The target was the FimD/PapC C-terminal domain-containing protein from Providencia, a domain related to the outer-membrane ushers through which many bacteria assemble pili. Its sequence, which may be one domain of the full protein, was: MVLVHFPVKRGKRSFFTIRLADGKLAPFGALASLVTEKGELTSNDINVGIINDMGQVYLSGLEPSGTIKLKWGAKQSQQCEFQYQLLETDLNQGFYHVPVICQRKEAL

The binder was a nanobody, a single antibody domain that makes contact through three variable loops (CDR1 to CDR3) and parts of its framework. Its starting sequence was: QVQLVETGGGSVQAGDSLTLSCAASERTFSLYLVGWYRQVPGKEREPVAALKDEGSPPNYADSVEGRFTISRDNAKNTMYLRMSSLKPEDTAVYYCAALRLDRSGDLYQYWGQGTQVTVSS

Folding the sequences together gives this model.
Amino acid sequence: MVLVHFPVKRGKRSFFTIRLADGKLAPFGALASLVTEKGELTSNDINVGIINDMGQVYLSGLEPSGTIKLKWGAKQSQQCEFQYQLLETDLNQGFYHVPVICQRKEAL
Amino acid sequence: QVQLVETGGGSVQAGDSLTLSCAASERTFSLYLVGWYRQVPGKEREPVAALKDEGSPPNYADSVEGRFTISRDNAKNTMYLRMSSLKPEDTAVYYCAALRLDRSGDLYQYWGQGTQVTVSS
Repeated sequence: MVLVHFPVKRGKRSFFTIRLADGKLAPFGALASLVTEKGELTSNDINVGIINDMGQVYLSGLEPSGTIKLKWGAKQSQQCEFQYQLLETDLNQGFYHVPVICQRKEAL
Repeated sequence: QVQLVETGGGSVQAGDSLTLSCAASERTFSLYLVGWYRQVPGKEREPVAALKDEGSPPNYADSVEGRFTISRDNAKNTMYLRMSSLKPEDTAVYYCAALRLDRSGDLYQYWGQGTQVTVSS
């Protein structure tokens, strides 16, 4: 993929501070992945991030809004999703900083 | 840029043990959160184990807790995954990763290219 394509490729950069529904920080080492418009997960390294010890992840290549899936195991109780919106009030020094609550998807 | 190189993968039988190594090329490895991740073809990559630093308790996936041990040797810029009591379900490509986020917002996140582990019943 060529970064300078016509039209210009862009993507926003954001740190997310992620808490689970019970209020605890997301587990360090968890994977955060951008969900595509087709609902599929990407394996592209720029759209996959690792949760650090402060419950934070950095993702780039972002649209102004979207959905991110978090996974720290194979069980449904070890996965969650959140929707995000990048707002100007969250922008600091070229990066967005977005606190979020990651909600578990209900199993059928 | 940091390069991560996994070694130690291979084919073993159920019940066997295997130790994976991940060597980092340069940089102060001690500043990185480190982890092992695995991927079965057709499935999502999943976390296996993560470790903040040598003195911290690791975080393990439930499926490997009690069987796998992550460790690191910062003097050698190397981390390890000791896998014991291996099961066919542990068959996957194993990736190492290293992550650091500094105060300036600079992110250092690197992935290895993966090493295959195959466990036969």

Both chains are numbered sequentially, so the nanobody positions do not follow an antibody scheme. Every structure and every effect on binding described here came from calculation, not from experiment.

In the starting model, the nanobody lay across a greasy strand region of the target with charged residues around it. Binder Leu33 (CDR1), Ala50 and Lys52 (both CDR2) met target Phe28, and Lys52 also sat against target Asp53. The side chain of binder Asn59 (CDR2) hydrogen-bonded to the backbone of Phe28. From CDR3, Leu99 lay against target Ile50 and Asn52, Leu107 touched target Tyr58, and the side chain of Gln109 hydrogen-bonded to the backbone of target Val48 and Ile50. The framework contributed too: Tyr37, Arg45, Pro47 and Trp111 covered target Leu31, Glu44 paired with target Lys69 and Lys71, and Asp62 paired with target Lys75.

Each round tested one or more swaps on the parent sequence, meaning the best design so far. Swaps were carried forward only if predicted binding improved; otherwise the next round began from the same parent sequence.

The first round tested Lys52→Val in CDR2. Lys52 had rested on target Phe28 and against the acidic Asp53. The variant was predicted to bind much more weakly, and its modelled pose was too uncertain for new contacts to be read. A likely reason is that valine cannot offer a positive charge to Asp53.

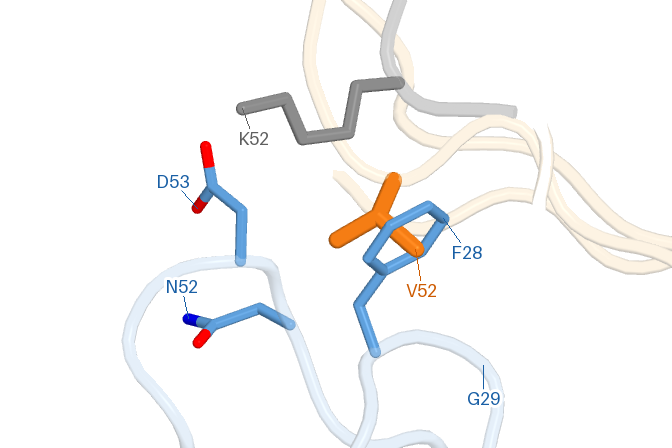
Lys52→Val laid onto the earlier design's pose, with the old side chain in gray, the new one in orange and target residues Phe28, Gly29, Asn52 and Asp53 in blue. Only one of the repeated predictions is pictured each time, with dashes for its possible hydrogen bonds; only those that persist from model to model count as bonds in the text.

The next round combined Asn59→Tyr/Leu101→Ser/Gly105→Arg. Asn59 had held the backbone of target Phe28, while the two CDR3 residues had only grazed the target, Leu101 near Phe15, Asn52 and Gln56, and Gly105 near Phe15. Together the swaps were predicted to strengthen binding, and all three entered the parent sequence. The Tyr59 side chain now hydrogen-bonded to the backbone of target Trp72, Arg105 lay on target Phe95, and Ser101 made only slight contact with Asp53. Arg105 may have helped by covering Phe95, but the round could not separate the three effects.

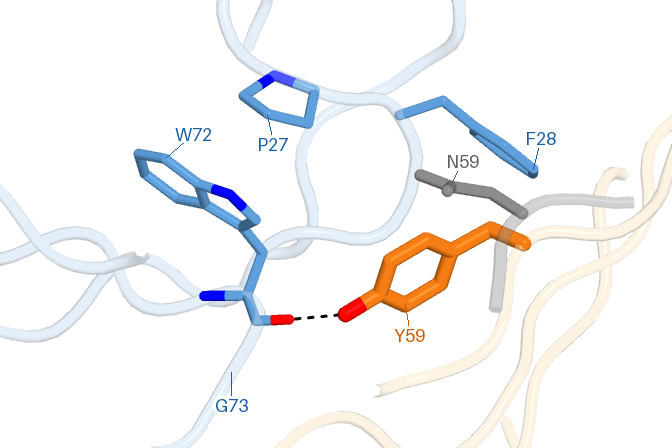
Asn59→Tyr beside target residues Pro27, Phe28, Trp72 and Gly73.

Ser101→Thr then tested the new CDR3 serine, which brushed target Asp53. Predicted binding was essentially unchanged, so Ser101 stayed. Thr101 did settle against target Asn52, but binder Leu33 lost its contact with Asp53 and Tyr37 its packing against Gly29. The small local gain was probably offset by these losses.

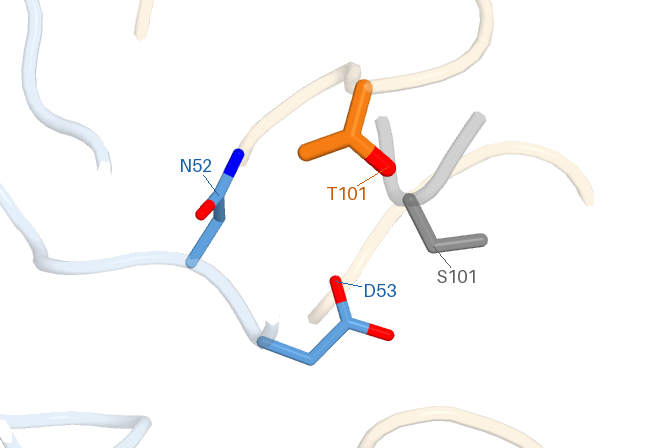
Ser101→Thr beside target residues Asn52 and Asp53.

The following round joined Leu33→Ile/Val34→Ala in CDR1 with Lys52→Thr in CDR2. Leu33 had touched target Phe28, Asn52 and Asp53; Val34 had only skimmed Phe28; Lys52 had again spanned Phe28 and Asp53. This combination was predicted to impair binding severely. Ile33 kept no steady contact, Ala34 still skimmed Phe28, and Thr52 reached Phe28 but not Asp53. The lost lysine charge is a plausible contributor, as is the lost contact at position 33, though the swaps were not tested apart.

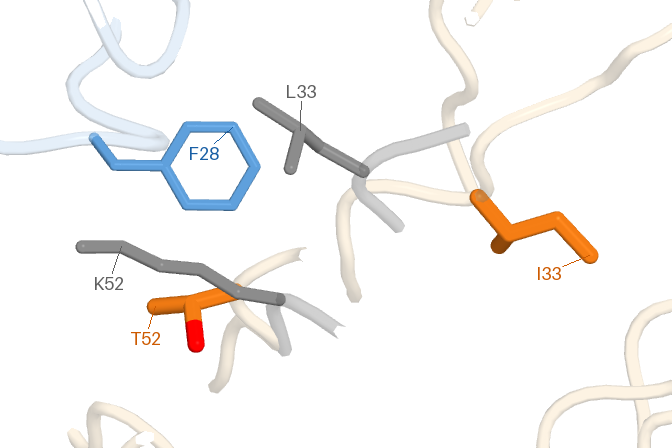
Leu33→Ile and Lys52→Thr, with the old binder laid onto the new pose, beside target residue Phe28.

Another three-part round tried Leu33→Pro/Arg105→Gly/Tyr108→Ile. The old residues had touched Phe28, Asn52 and Asp53 (Leu33), Phe95 (Arg105) and Tyr58 (Tyr108). The variant was predicted to bind more weakly. Pro33 retained only Phe28, Gly105 merely brushed Phe15, and Ile108 had no lasting contact, although neighboring Leu107 gained touches on Gln56 and Val57. The overall loss of side-chain contact fits the result, but no single swap can be blamed.

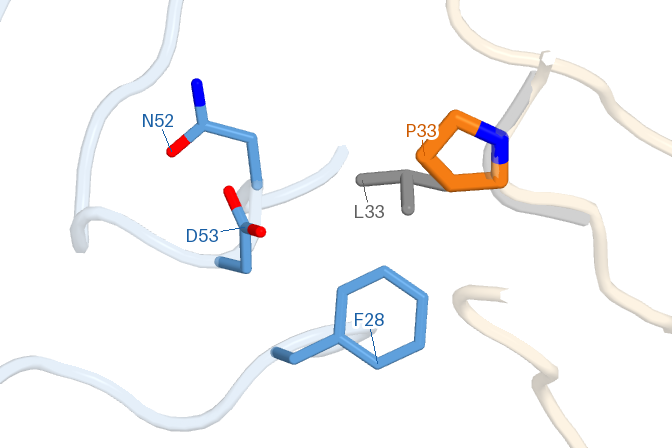
Leu33→Pro beside target residues Phe28, Asn52 and Asp53.

Arg105→Trp/Leu107→Ile followed in CDR3, where Arg105 had covered target Phe95 and Leu107 had sat on Phe15. Predicted binding was about the same. Trp105 reached both Phe15 and Phe95 with its broad aromatic ring, whereas Ile107 lost steady contact with the target. One change may have balanced the other.

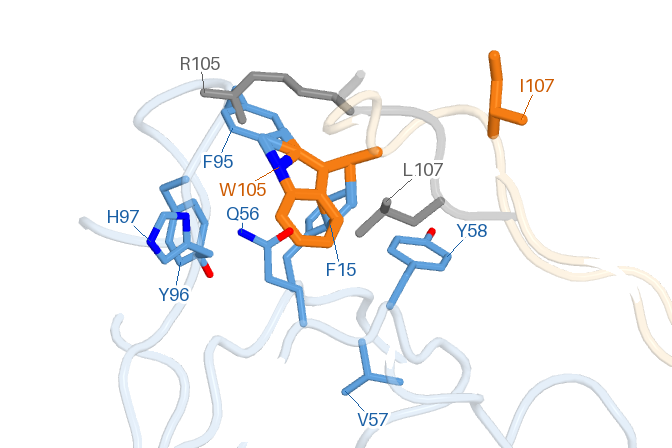
Arg105→Trp and Leu107→Ile beside target residues Phe15, Gln56, Val57, Tyr58, Phe95, Tyr96 and His97.

The next set was Ala50→Leu/Lys52→Phe/Tyr108→Phe. Ala50 had nestled against target Phe28, Lys52 had bridged Phe28 and Asp53, and Tyr108 had met Tyr58. Predicted binding was far weaker, and the model was too unsure of the pose to show what the new side chains touched. Phenylalanine removes the lysine charge near Asp53, and leucine adds bulk at position 50; either could have contributed.

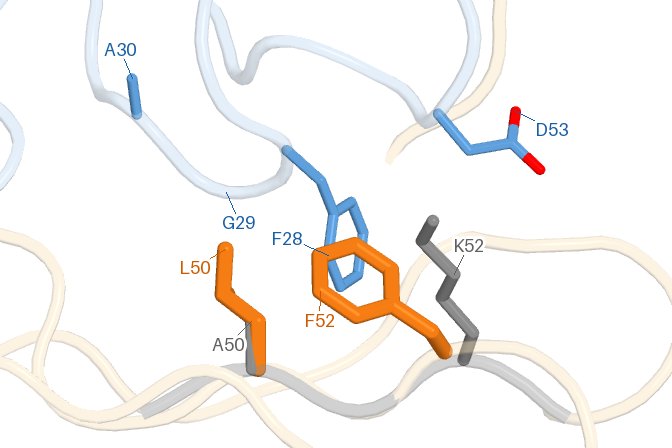
Ala50→Leu and Lys52→Phe laid onto the earlier design's pose, beside target residues Phe28, Gly29, Ala30 and Asp53.

Arg105→Val examined the CDR3 arginine by itself, again starting from its contact with target Phe95. The swap left predicted binding unchanged to any meaningful degree. Val105 was too short to keep a steady hold on the target, which suggests that the arginine's contact with Phe95 had contributed little.

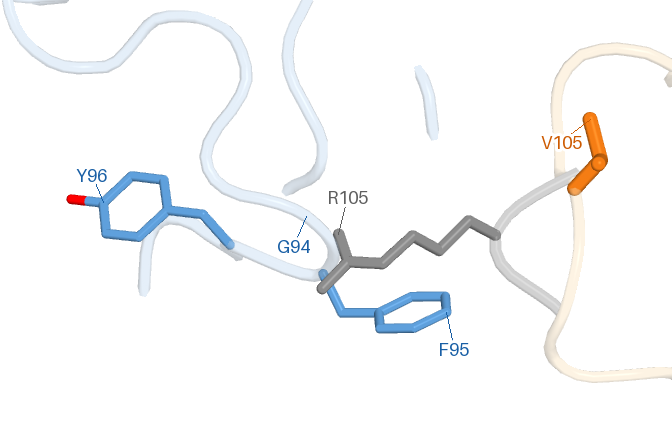
Arg105→Val beside target residues Gly94, Phe95 and Tyr96.

Gln109→Val came next, near the end of CDR3. The glutamine side chain had hydrogen-bonded to the backbone of target Val48 and lain on Ile50. Predicted binding was again level with the parent sequence. Valine lost the hydrogen bond but lay against Gly49 and Ile50, so greasy contact may have made up for the missing polar one.

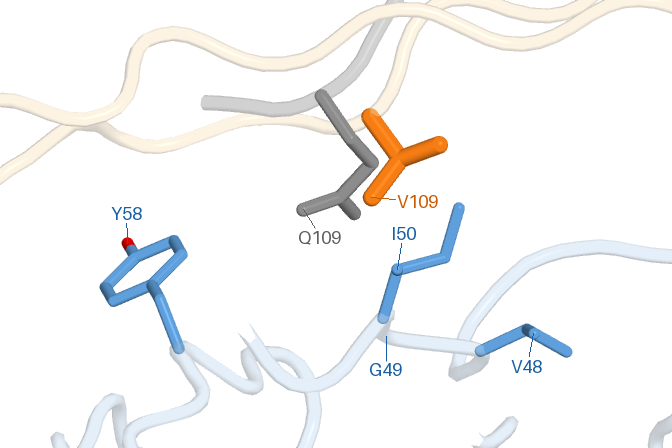
Gln109→Val beside target residues Val48, Gly49, Ile50 and Tyr58.

Lys52→Gly/Tyr108→Gln removed two larger side chains, one touching target Phe28 and Asp53, the other Tyr58. The pair was predicted to weaken binding. Gly52 scarcely reached Phe28, Gln108 found no stable partner, and the binder's own Asp53 now lay close to the target's Asp53. Without the lysine, two like charges near each other probably disfavored the complex, although the share due to Gln108 is unknown.

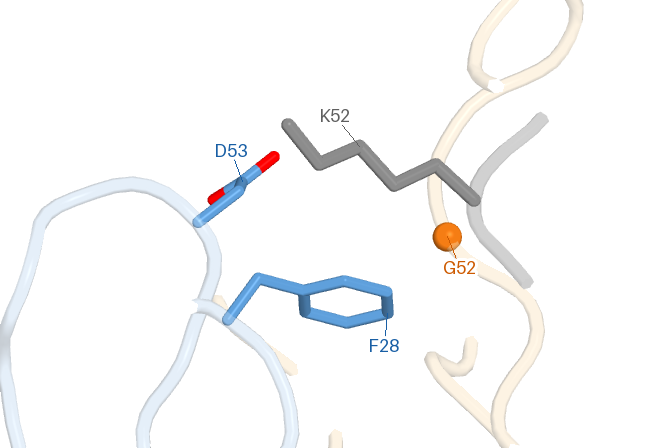
Lys52→Gly beside target residues Phe28 and Asp53.

In the round with Arg105→Tyr, the arginine on target Phe95 gave way to an aromatic residue. Predicted binding was not noticeably altered. Tyr105 kept no steady contact, and framework Glu44 lost some of its packing against target Leu41 and Lys71. As with valine, losing the Phe95 contact carried little predicted cost.

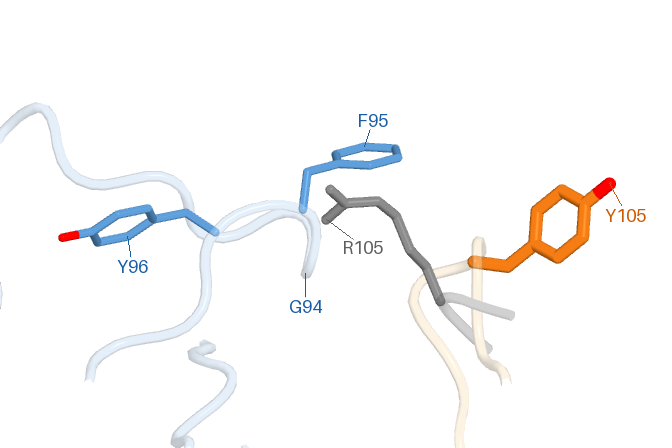
Arg105→Tyr beside target residues Gly94, Phe95 and Tyr96.

Tyr59→Trp/Tyr108→His paired a CDR2 swap with one in CDR3. The Tyr59 side chain had hydrogen-bonded to the backbone of target Trp72, and Tyr108 had rested on Tyr58. The two swaps together produced no clear change in predicted binding. Trp59 lay against Trp72 without the hydrogen bond, while His108 lost its steady contact. Aromatic contact between the tryptophans may have compensated for what was lost.

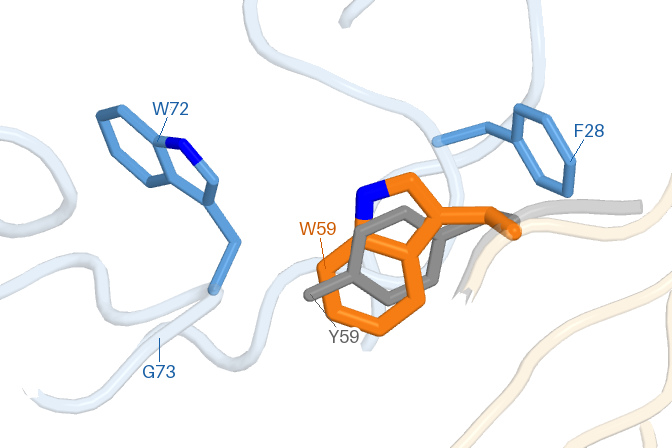
Tyr59→Trp beside target residues Phe28, Trp72 and Gly73.

Tyr59→Asn then tested CDR2 position 59 alone, where the tyrosine still held the backbone of target Trp72. The variant was predicted to bind more tightly, and Asn59 joined the parent sequence alongside Ser101 and Arg105. This restored the starting residue: its side chain once more hydrogen-bonded to the backbone of Phe28 and touched that residue. A compact polar side chain probably suits this spot better than a large ring. The result also suggests that Tyr59 was not the source of the earlier three-swap gain.

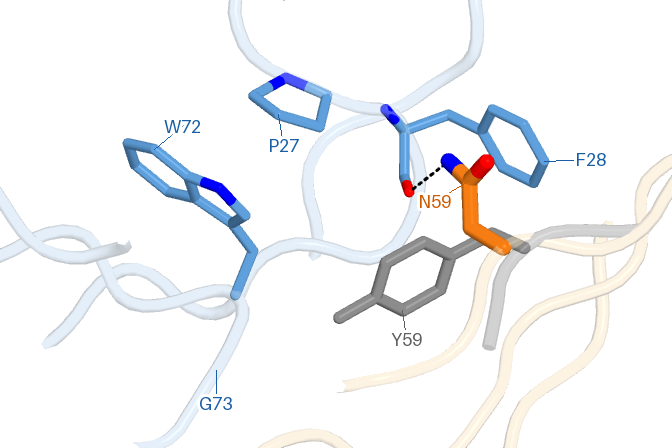
Tyr59→Asn beside target residues Pro27, Phe28, Trp72 and Gly73.

With that parent sequence, the next round tried Leu33→Phe/Pro57→Gly/Ser101→Thr. Leu33 had covered target Phe28 and Asn52, Pro57 had grazed Phe28, and Ser101 had lightly touched Asn52, Asp53 and Met54. Predicted binding was reduced. Yet Phe33 touched Phe28, Asn52 and Asp53, and Thr101 formed a hydrogen bond with Asn52; only Gly57 lost its contact. The contacts therefore do not explain the drop. Ser101→Thr had been neutral alone in the earlier parent, which makes it a less likely cause.

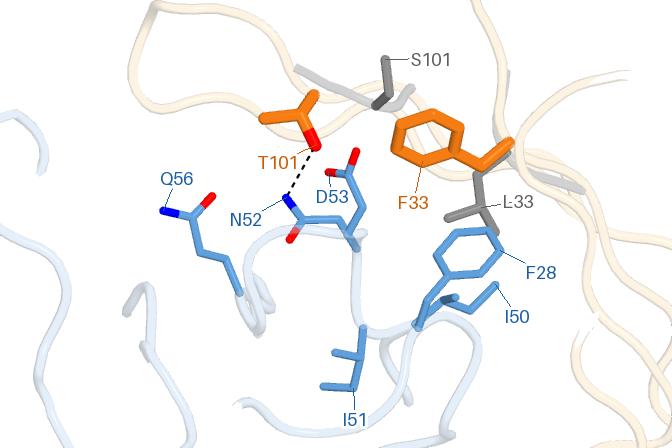
Leu33→Phe and Ser101→Thr beside target residues Phe28, Ile50, Ile51, Asn52, Asp53 and Gln56.

Gln109→Glu replaced a neutral CDR3 side chain with a negatively charged one of similar size. Gln109 had hydrogen-bonded to the backbone of target Val48 and Ile50 and covered Gly49 and Ile50. The swap was predicted to weaken binding greatly. Glu109 kept the bond to Ile50 but lost the one to Val48, the pose shifted, and salt bridges from binder Arg45 to target Asp45 and from binder Asp62 to target Lys75 disappeared. Because neutral valine had been tolerated here, the added negative charge is the likelier problem.

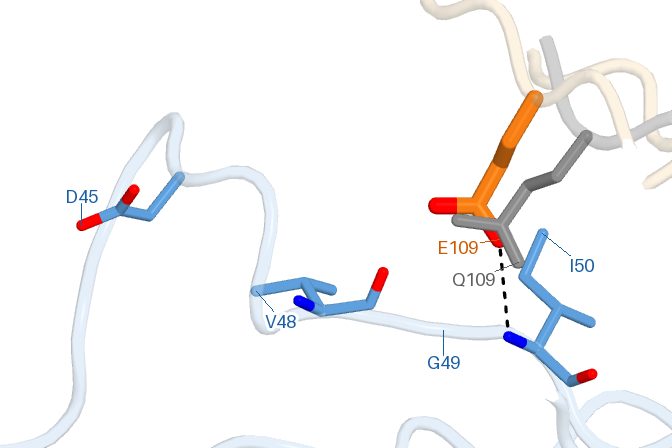
Gln109→Glu beside target residues Asp45, Val48, Gly49 and Ile50.

Ala97→Ile enlarged a small residue at the base of CDR3 that had only skimmed target Ile50. Predicted binding was much weaker. Ile97 did make firmer contact with Ile50, but framework Glu44 and Glu46 lost their packing on target Lys71, and Arg45 lost its packing on Leu31. The added bulk probably disturbed the neighboring interface more than its greasy contact helped.

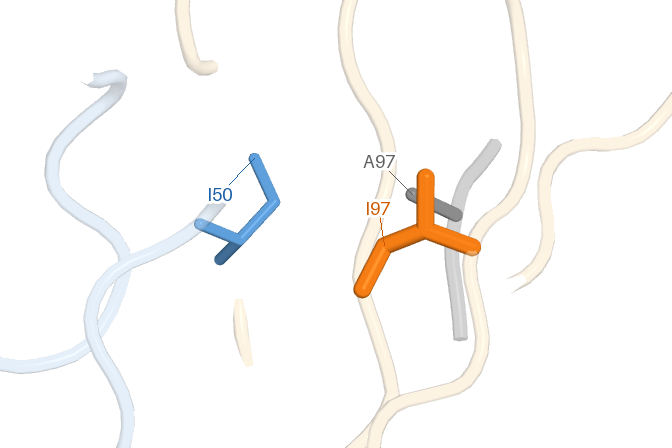
Ala97→Ile beside target residue Ile50.

Arg105→Gly tested the CDR3 arginine once more; in this parent sequence it only grazed target Phe15. Predicted binding held steady. Gly105 skimmed Phe15 and His97, and although Asp62 traded its salt bridge with target Lys75 for a hydrogen bond to that residue's backbone, the balance did not shift. A side chain making so little contact probably had little to lose.

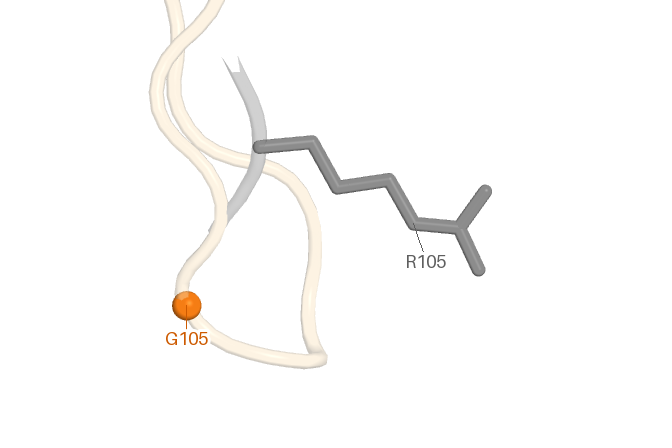
Arg105→Gly with the old binder laid onto the new pose, where no target residue is close enough to be drawn.

Leu33→Thr gave CDR1 position 33 a test of its own, starting from leucine's contacts with target Phe28 and Asn52. The variant was predicted to bind more weakly. Thr33 kept Phe28 but lost Asn52, and the salt bridges of Arg45 with target Asp45 and Asp62 with target Lys75 were gone. The smaller, more polar threonine probably offered less greasy surface to Phe28.

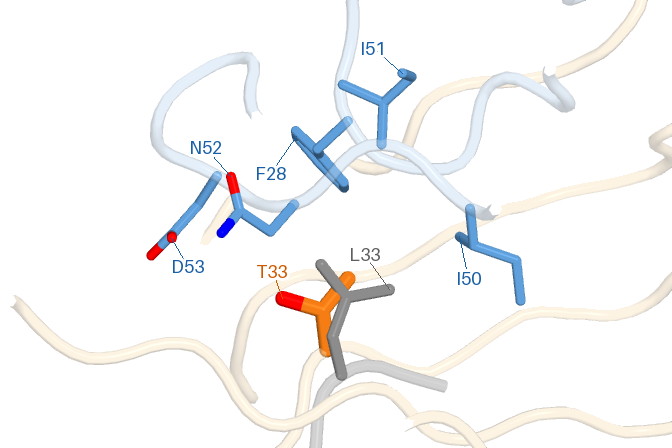
Leu33→Thr beside target residues Phe28, Ile50, Ile51, Asn52 and Asp53.

Val34→Leu/Leu107→Asn combined a CDR1 swap with one in CDR3. Neither old residue had a steady target contact in this parent sequence. Together they were predicted to improve binding, and both were carried forward. Leu34 still made no steady contact, whereas Asn107 lay against target Phe15 and Tyr58. Asparagine's polar side chain may suit the edge of this aromatic patch, but a contribution from Leu34 cannot be excluded.

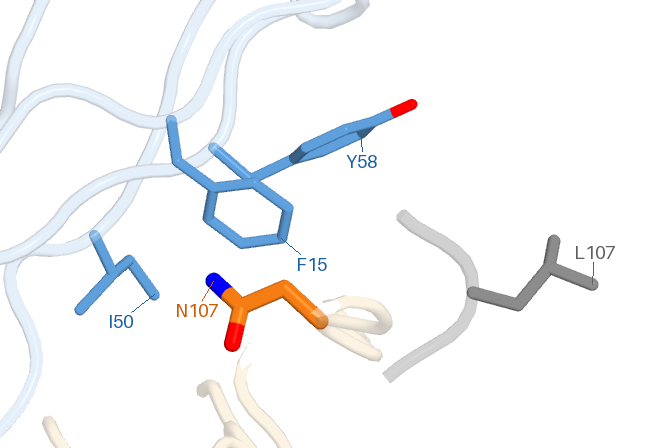
Leu107→Asn with the old binder laid onto the new pose, beside target residues Phe15, Ile50 and Tyr58.

That last variant was the best design overall, predicted to bind far more tightly than the starting nanobody. It differed from the start by Val34→Leu, Leu101→Ser, Gly105→Arg and Leu107→Asn, and its sequence was: QVQLVETGGGSVQAGDSLTLSCAASERTFSLYLLGWYRQVPGKEREPVAALKDEGSPPNYADSVEGRFTISRDNAKNTMYLRMSSLKPEDTAVYYCAALRSDRSRDNYQYWGQGTQVTVSS

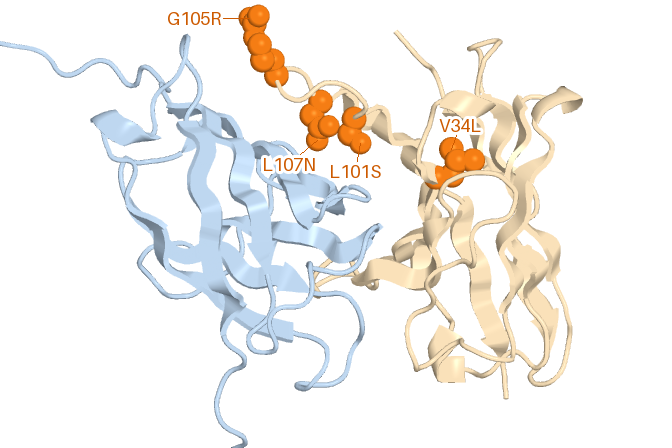
The whole final complex, with the target in pale blue, the binder in pale orange and the side chains that differ from the start as orange spheres.

For this target, the predictions favored keeping Leu33 over the greasy face of Phe28: threonine alone weakened predicted binding, and every combination that replaced the leucine also did worse. They favored lysine at position 52, beside target Asp53. Valine alone was predicted to be very costly, and no combination lacking this positive charge did well. At position 59, compact, polar asparagine, reaching the backbone of Phe28, was favored over tyrosine.

In CDR3, the predictions favored a small residue at position 97 and a neutral one at 109, where glutamine and valine were comparable but glutamate was strongly disfavored. Position 105 tolerated arginine, valine, tyrosine and glycine, so it seems a poor place to seek large gains. Serine at 101 and asparagine at 107 belong to the best design, but each arrived with other swaps, and their separate value remains uncertain. So does the penalty for bulk at position 50, which was tested only in company.

The framework probably matters as well. In the final model, Tyr37, Pro47 and Trp111 covered the target's greasy strands, Glu44 and Glu46 met its lysines, and Arg45 faced Asp45. None of these was swapped, so their importance rests on modelled contacts alone. Overall, the predictions favored greasy contact at Phe28, charges opposite to those of the target, and compact side chains where space looks tight. They disfavored removing the charge beside Asp53, adding a negative charge near Val48 and Ile50, and adding bulk at the base of CDR3.